# Substitutions in a nanobody designed against a Bacteroidota nuclear pore complex subunit

The target was a nuclear pore complex subunit from an unclassified Bacteroidota, possibly a single domain of it.

Target sequence: MDVLNLKGTDDTPTIVLNAEEKVFNISGRSLPEDAASFYNPVLTWLDDFATTQSGVAMKFEVKLEYFNTASSKLLLDIFSKLESINSNNGNSVNLEWYYEDDDEDMMEAGEEYSELVELNFTLKQY

Starting nanobody, numbered sequentially like the target: DVQLVESGGGLVQPGGSLRLSCAASESFSVDSLMAWYRQGPGEQRELVAVIMFGGRLFYADSVKGRFTISRDNAKNMVYLLMSNLRPEDTAVYYCNRGSRTPWGQGTQVTVSS

Predicted structure:
């Protein structure tokens, strides 16, 4: 599989999806002007992963300082695709949701996403 | 002692509007994740709208632009304002806080001429 490597900006997160190195990470700030266009390559990559990979134990890391409402929907779309990966081809997904020590809003967001999808969330304070 | 009660359903013509209400018991707060689901005849229950702790919102594509979820923390209430209703919106509507809260009776919405 090709590597997806998106370099972050002040308003868009860094995204690294590398099946060979087993790196699956979204980090930074998510304020894209067009969230659907920004996240479409991620959704496409995950679709390709779901059809080509089997028996993979994926640790998917999300470490966002902030994300806007438009990104909220795309994150749910991403987690729904991870839910499908977790259910098929002997794959498994553990989603690691990072939040800063004093960021109650980010902690609650992780708990709330974990209620909306059938996916194992591990909430990690840093 | 956690109980959510849906109300406000009814029979409405296509293009009409309804507002559904979700009343939470005194021991159950609506200031965190709350969601509306619906189940049409012979269908699986599907997520319609979500309001999260920080006020972030999600709508299913089928209702986006027509439905609005809101809450009133002072009254411990969640609402679903439905406009421009279509026959395919006919379903029993439920409010819930995800998979861990028991489902209520729901409220029937029927869109028919």
């Amino acid at each position: 599989m090709d590597v997806l490597n998106l370099k972050g900006t002040d308003d868009t997160p860094t995204i690294v999806l590398n099946a060979e190195e087993k790196v699956f990470n979204i980090s930074g700030r998510s304020l894209p002007e067009d969230a659907a266009s920004f996240y479409n390559p991620v959704l496409t990559w995950l679709d390709d992963f779901a059809t080509t990979q089997s028996g993979v134990a994926m640790k998917f890391e999300v470490k966002l300082e902030y994300f806007n409402t438009a990104s909220s929907k795309l994150l749910l779309d991403i987690f729904s695709k991870l839910e499908s990966i977790n259910s098929n081809n002997g794959n498994s997904v553990n989603l690691e949701w990072y939040y800063e020590d004093d960021d109650e809003d980010m902690m609650e967001a992780g708990e709330e996403y974990s209620e909306l999808v059938e996916l194992n969330f591990t909430l990690k304070q840093y | 002692d956690v109980q959510l009660v849906e109300s406000g359903g009814g029979l409405v013509q296509p293009g009409g509007s309804l507002r559904l209400s979700c009343a939470a018991s005194e021991s159950f707060s609506v200031d965190s994740l709350m969601a509306w689901y619906r189940q049409g005849p012979g269908e699986q229950r599907e997520l319609v709208a979500v309001i999260m702790f920080g006020g972030r919102l999600f709508y299913a594509d089928s209702v986006k632009g027509r439905f609005t979820i809101s809450r009133d923390n002072a009254k411990n209430m969640v609402y679903l304002l439905m406009s421009n209703l279509r026959p395919e919106d006919t379903a029993v509507y439920y409010c819930n806080r995800g998979s861990r809260t028991p489902w209520g009776q729901g409220t029937q919405v029927t869109v028919s001429s």

Every structure and binding outcome described here was computed rather than measured.

## Trial 1: Phe58 to Trp

Phe58, in the binder's CDR2, rested against the target's helical Lys73 and Leu76. Introduced into this binder, Phe58 to Trp was a predicted setback for binding. The variant could not be placed reliably, so its contacts were unknown, though the indole may have been too large for the site. The starting design remained the baseline.

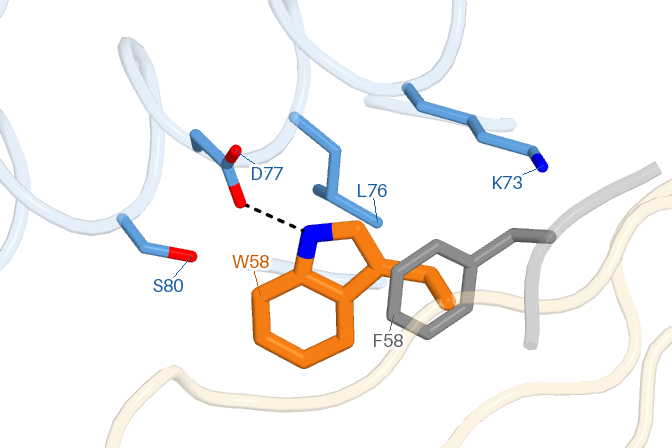
Phe58 to Trp near target Lys73, Leu76, Asp77 and Ser80, with the old side chain gray, the new one orange and target residues blue. Here and below, any dashes link polar atoms that lie close in one sampled model; a bond that most other predictions lack is treated as absent in the text.

## Trial 2: Ser32 to Gln

Ser32, in CDR1, only grazed the target's Glu112. For this binder, Ser32 to Gln was predicted to be roughly neutral. The longer side chain brushed target Glu108 as well as Glu112 but engaged neither, suggesting a peripheral position. Serine stayed.

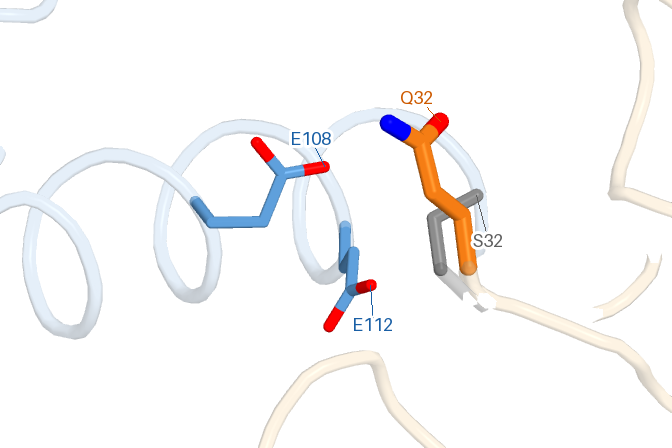
Ser32 to Gln beside target Glu108 and Glu112.

## Trial 3: Phe53 to Ser

The ring of CDR2's Phe53 lay against target Glu108, while its backbone hydrogen-bonded to Glu112. Once the binder acquired Phe53 to Ser, the complex was predicted to be more stable.

Serine kept the backbone bond and added hydrogen bonds to both glutamates, and the binder's Phe58 gained contact with target Ser72. A small hydroxyl donor probably suited this acidic helix face better than a ring that offered the carboxylates no hydrogen bond. This variant became the baseline.

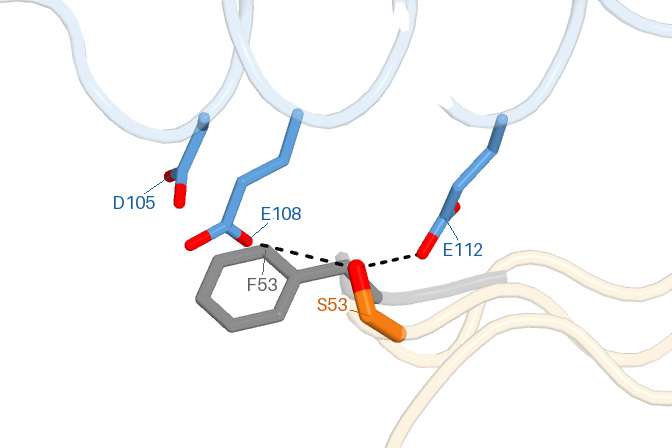
Phe53 to Ser with target Asp105, Glu108 and Glu112.

## Trial 4: Phe58 to Trp

In the Ser53 baseline, the binder's Phe58 covered target Ser72, Lys73 and Leu76. With Phe58 to Trp, predicted binding deteriorated.

Tryptophan retained Lys73 and Leu76 and hydrogen-bonded to target Asp77, but gave up Ser72. In CDR1, Leu33 also lost its backbone bond to target Glu112. The larger ring seemed to unsettle the binder by more than one new bond could repay, and it was not kept.

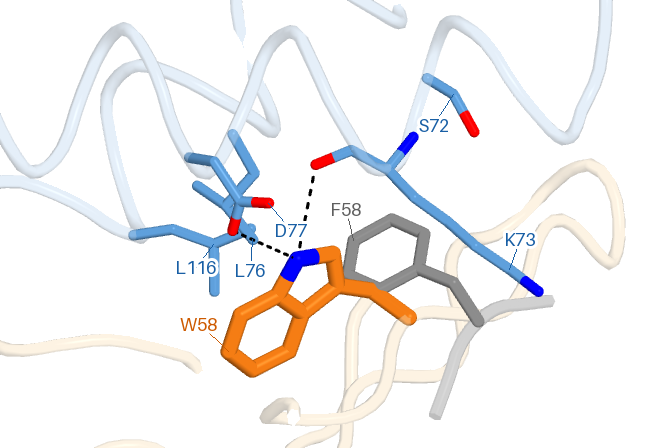
Phe58 to Trp among target Ser72, Lys73, Leu76, Asp77 and Leu116.

## Trial 5: Met52 to Phe

Met52, in CDR2, leaned on the target's Glu112. Relative to the baseline, Met52 to Phe greatly weakened the predicted association. No dependable binding geometry emerged. A rigid ring may have been unable to fit where the flexible methionine did, and the baseline stood.

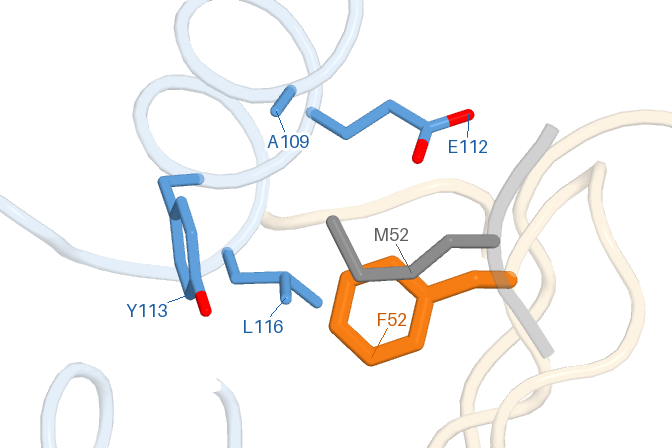
Met52 to Phe with target Ala109, Glu112, Tyr113 and Leu116.

## Trial 6: Gly98 to His

Gly98, in CDR3, made only glancing contact with target Glu115 and Leu116. When the binder was modified by Gly98 to His, its predicted affinity fell sharply.

The model gave no trustworthy pose to explain this. There may have been no room for an imidazole, or the loop may have needed a backbone conformation that favors glycine. Glycine was retained.

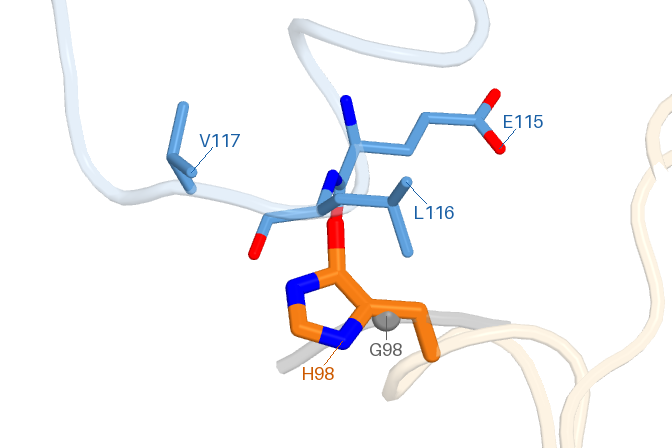
Gly98 to His near target Glu115, Leu116 and Val117.

## Trial 7: Phe58 to Tyr

The binder's Phe58 still sat on target Ser72, Lys73 and Leu76. Introducing Phe58 to Tyr was a major setback for predicted binding, and left the binder's placement uncertain. Tyrosine adds only a hydroxyl at the ring's tip, so the site apparently had little tolerance for extra length or polarity. The baseline was unchanged.

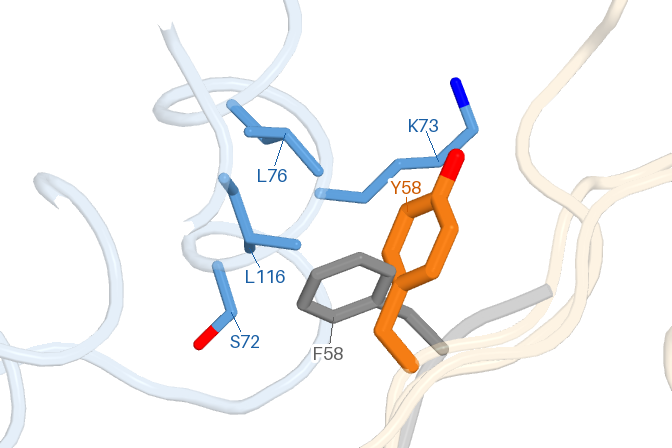
Phe58 to Tyr with target Ser72, Lys73, Leu76 and Leu116.

## Trial 8: Tyr59 to Gln

Tyr59, in CDR2, was only just within reach of target Lys73. For this binder, Tyr59 to Gln was predicted to help binding greatly.

Glutamine's own contact with Lys73 was just as marginal, but the binder's framework residue Asp61 now formed a salt bridge with that lysine. The benefit was probably indirect, perhaps because removing the ring let this stretch of the binder settle differently. The contacts did not reveal how. Gln59 joined Ser53 in the baseline.

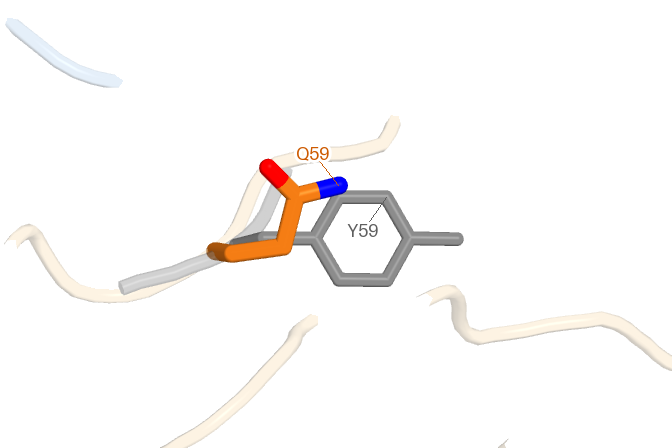
Tyr59 to Gln, with no target residue close enough to be drawn.

## Trial 9: Met52 to Phe

The binder's Met52 now nestled against target Ala109, Glu112 and Tyr113. With Met52 to Phe, the complex was predicted to be much less stable.

The ring kept Glu112 and Tyr113 but traded Ala109 for Leu116, and the binder's Phe58 came away from target Ser72. Phenylalanine apparently could not follow methionine's path along the helix and disturbed the neighboring packing. Methionine stayed.

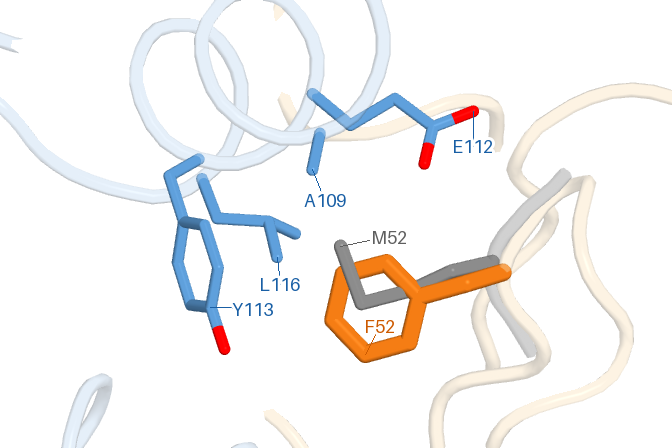
Met52 to Phe beside target Ala109, Glu112, Tyr113 and Leu116.

## Trial 10: Ser99 to Trp

Ser99, in CDR3, had only a faint contact with target Glu115. With Ser99 to Trp, predicted binding improved over the baseline.

Tryptophan lay against target Glu115, Val117 and Glu118, where the helix gives way to a loop. It hydrogen-bonded to the backbone of Ser114 and Val117, and its own main chain paired with that of Glu115. Helix ends often leave carbonyls exposed, so a broad ring carrying an NH donor was plausibly a good match. Trp99 was carried forward with Ser53 and Gln59.

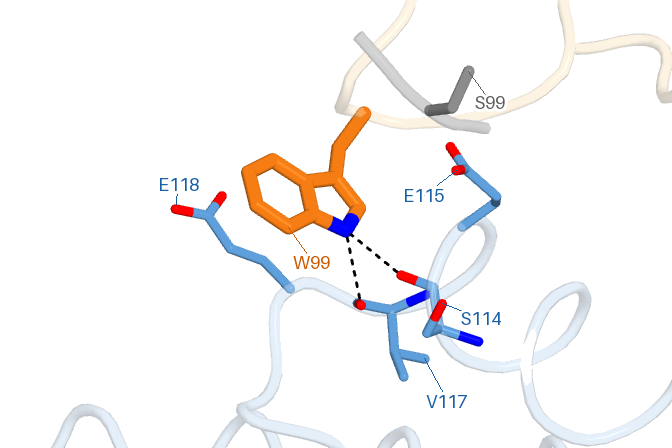
Ser99 to Trp with target Ser114, Glu115, Val117 and Glu118, the old binder laid onto the new pose.

## Trial 11: Met52 to Phe

In the Trp99 baseline, the binder's Met52 again contacted target Ala109, Glu112 and Tyr113. Against this baseline, Met52 to Phe severely weakened the predicted association.

The ring touched only Glu112 and Leu116. Elsewhere, binder Leu33 lost target Glu115 and binder Phe58 lost target Ser72. The added CDR3 contacts evidently could not compensate for what looked like a poor fit at position 52, so the substitution was dropped.

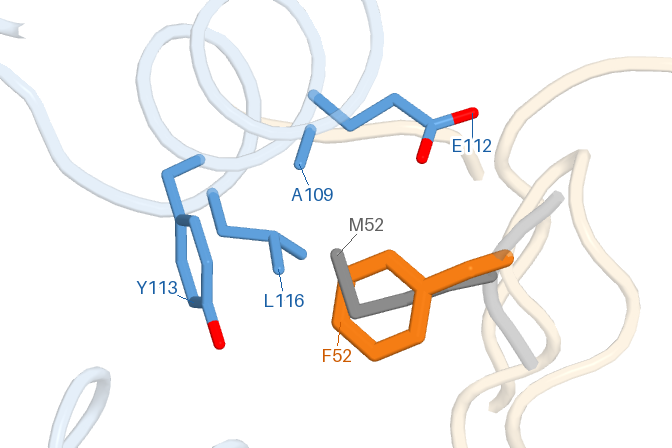
Met52 to Phe shown against target Ala109, Glu112, Tyr113 and Leu116.

## Trial 12: Ser53 to Asn

The binder's Ser53 hydrogen-bonded to target Glu108 and Glu112, with a further backbone bond to Glu112. When Ser53 to Asn was made, predicted affinity dropped steeply.

No credible pose was found. Asparagine can also donate hydrogen bonds, so polarity alone seemed insufficient. Taken with the earlier phenylalanine, this suggested that serine's small size and hydroxyl placement mattered. Serine was kept.

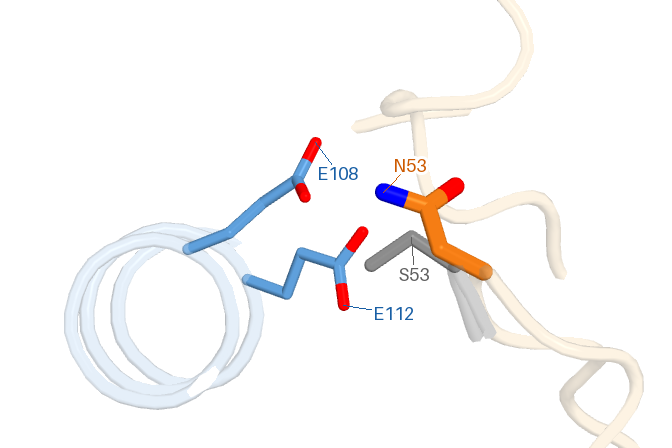
Ser53 to Asn with target Glu108 and Glu112, the variant laid onto the earlier design's pose.

## Trial 13: Phe58 to Trp

The binder's Phe58 had kept its contacts with target Ser72, Lys73 and Leu76. Introduced here, Phe58 to Trp was a large predicted setback.

Tryptophan touched Lys73 and Leu76 and hydrogen-bonded to Asp77 and the Lys73 backbone. Binder Leu47 also reached target Leu116. However, the Ser72 contact disappeared, binder Leu33 lost its backbone bond to Glu112, and binder Arg56 left target Phe67 for Thr69. The indole seemed to gain local bonds by pulling the binder off its other anchors, and the baseline stood.

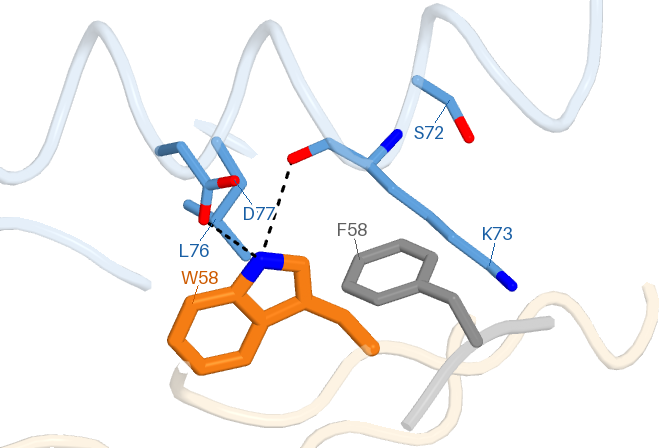
Phe58 to Trp with target Ser72, Lys73, Leu76 and Asp77.

## Trial 14: Arg56 to Glu

Arg56, in CDR2, lay against the target's loop residue Phe67 and hydrogen-bonded to its backbone. For this binder, Arg56 to Glu was predicted to hinder binding.

Glutamate merely brushed target Thr69, and binder Met52 lost contact with target Tyr113. A shorter, negative side chain cannot donate a hydrogen bond as arginine does, which likely cost the hold on this loop. Arginine remained.

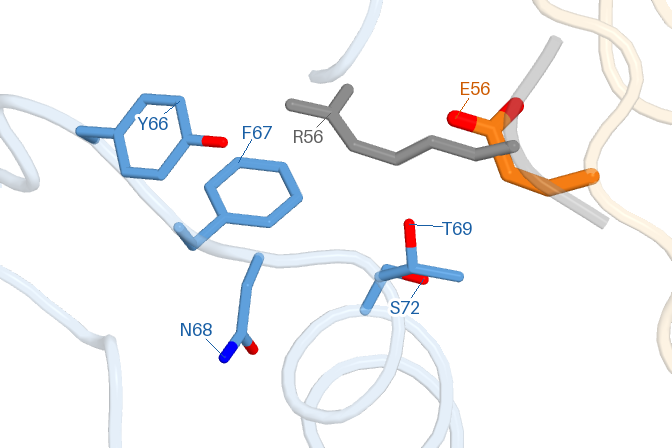
Arg56 to Glu near target Tyr66, Phe67, Asn68, Thr69 and Ser72.

## Trial 15: Leu33 to Trp

Leu33, in CDR1, fitted against target Glu112, Glu115 and Leu116 and made a backbone hydrogen bond to Glu112. Given Leu33 to Trp, the complex was expected to be far less stable. The variant had no well-defined pose. Leucine already sat close to the helix, so an indole probably could not be accommodated, and it was not adopted.

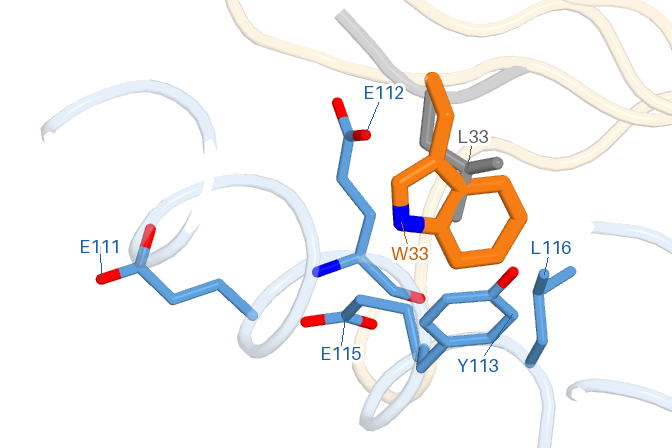
Leu33 to Trp with target Glu111, Glu112, Tyr113, Glu115 and Leu116, the variant laid onto the earlier design's pose.

## Trial 16: Phe58 to Tyr

The baseline's Phe58 spanned target Ser72, Lys73 and Leu76. With Phe58 to Tyr, predicted binding deteriorated markedly.

Tyrosine held Lys73 and Leu76 but lost Ser72, and its hydroxyl found no partner on the target. Binder Arg56 also lost its bond to the backbone of target Phe67. As with tryptophan, enlarging the side chain appeared to disrupt contacts elsewhere, so phenylalanine stayed.

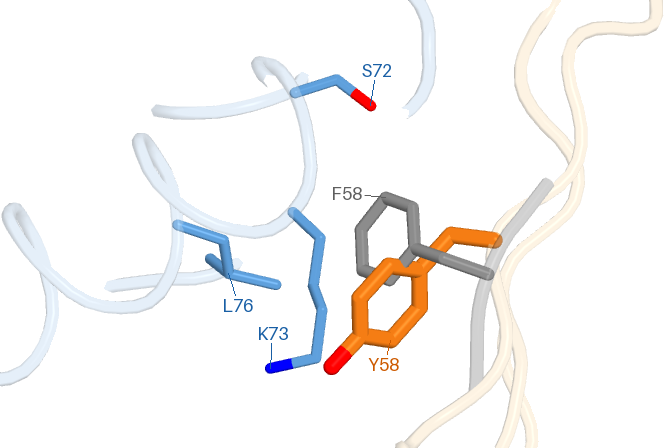
Phe58 to Tyr with target Ser72, Lys73 and Leu76.

## The best design and what the target favors

The best design came from trial 10 and carried Phe53 to Ser, Tyr59 to Gln and Ser99 to Trp. It was predicted to bind far better than the starting nanobody, with a confidently modelled interface.

Final sequence: DVQLVESGGGLVQPGGSLRLSCAASESFSVDSLMAWYRQGPGEQRELVAVIMSGGRLFQADSVKGRFTISRDNAKNMVYLLMSNLRPEDTAVYYCNRGWRTPWGQGTQVTVSS

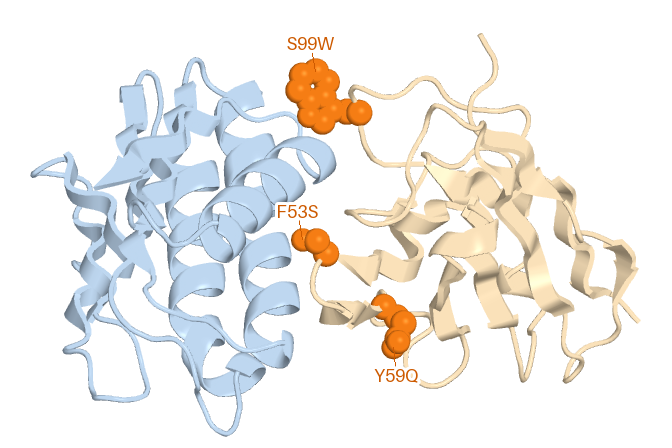
The final complex, with the target pale blue, the binder pale orange and side chains that differ from the start as orange spheres.

Along the target's acidic helix, from Glu108 to Leu116, the predictions favored a small hydroxyl at binder position 53 and aliphatic packing from Leu33 and Met52. Where that helix ended, they favored the broad, hydrogen-bonding ring of Trp99, with glycine retained before it. Binder Arg97 and Arg100 also contacted target Glu115, the latter through a salt bridge, though neither was varied.

On the target's other helix, the Ser72, Lys73 and Leu76 patch favored plain phenylalanine at binder position 58. Glutamine at 59 was preferred to tyrosine, apparently by letting binder Asp61 pair with Lys73. The loop at target Phe67 suited a long hydrogen-bond donor such as Arg56.

The predictions argued against larger rings at binder positions 33, 52, 58 and 98, phenylalanine or asparagine at 53, and glutamate at 56. Added bulk paid off at 99, where serine had left target surface unused, but was disfavored at every well-packed position where it was tried.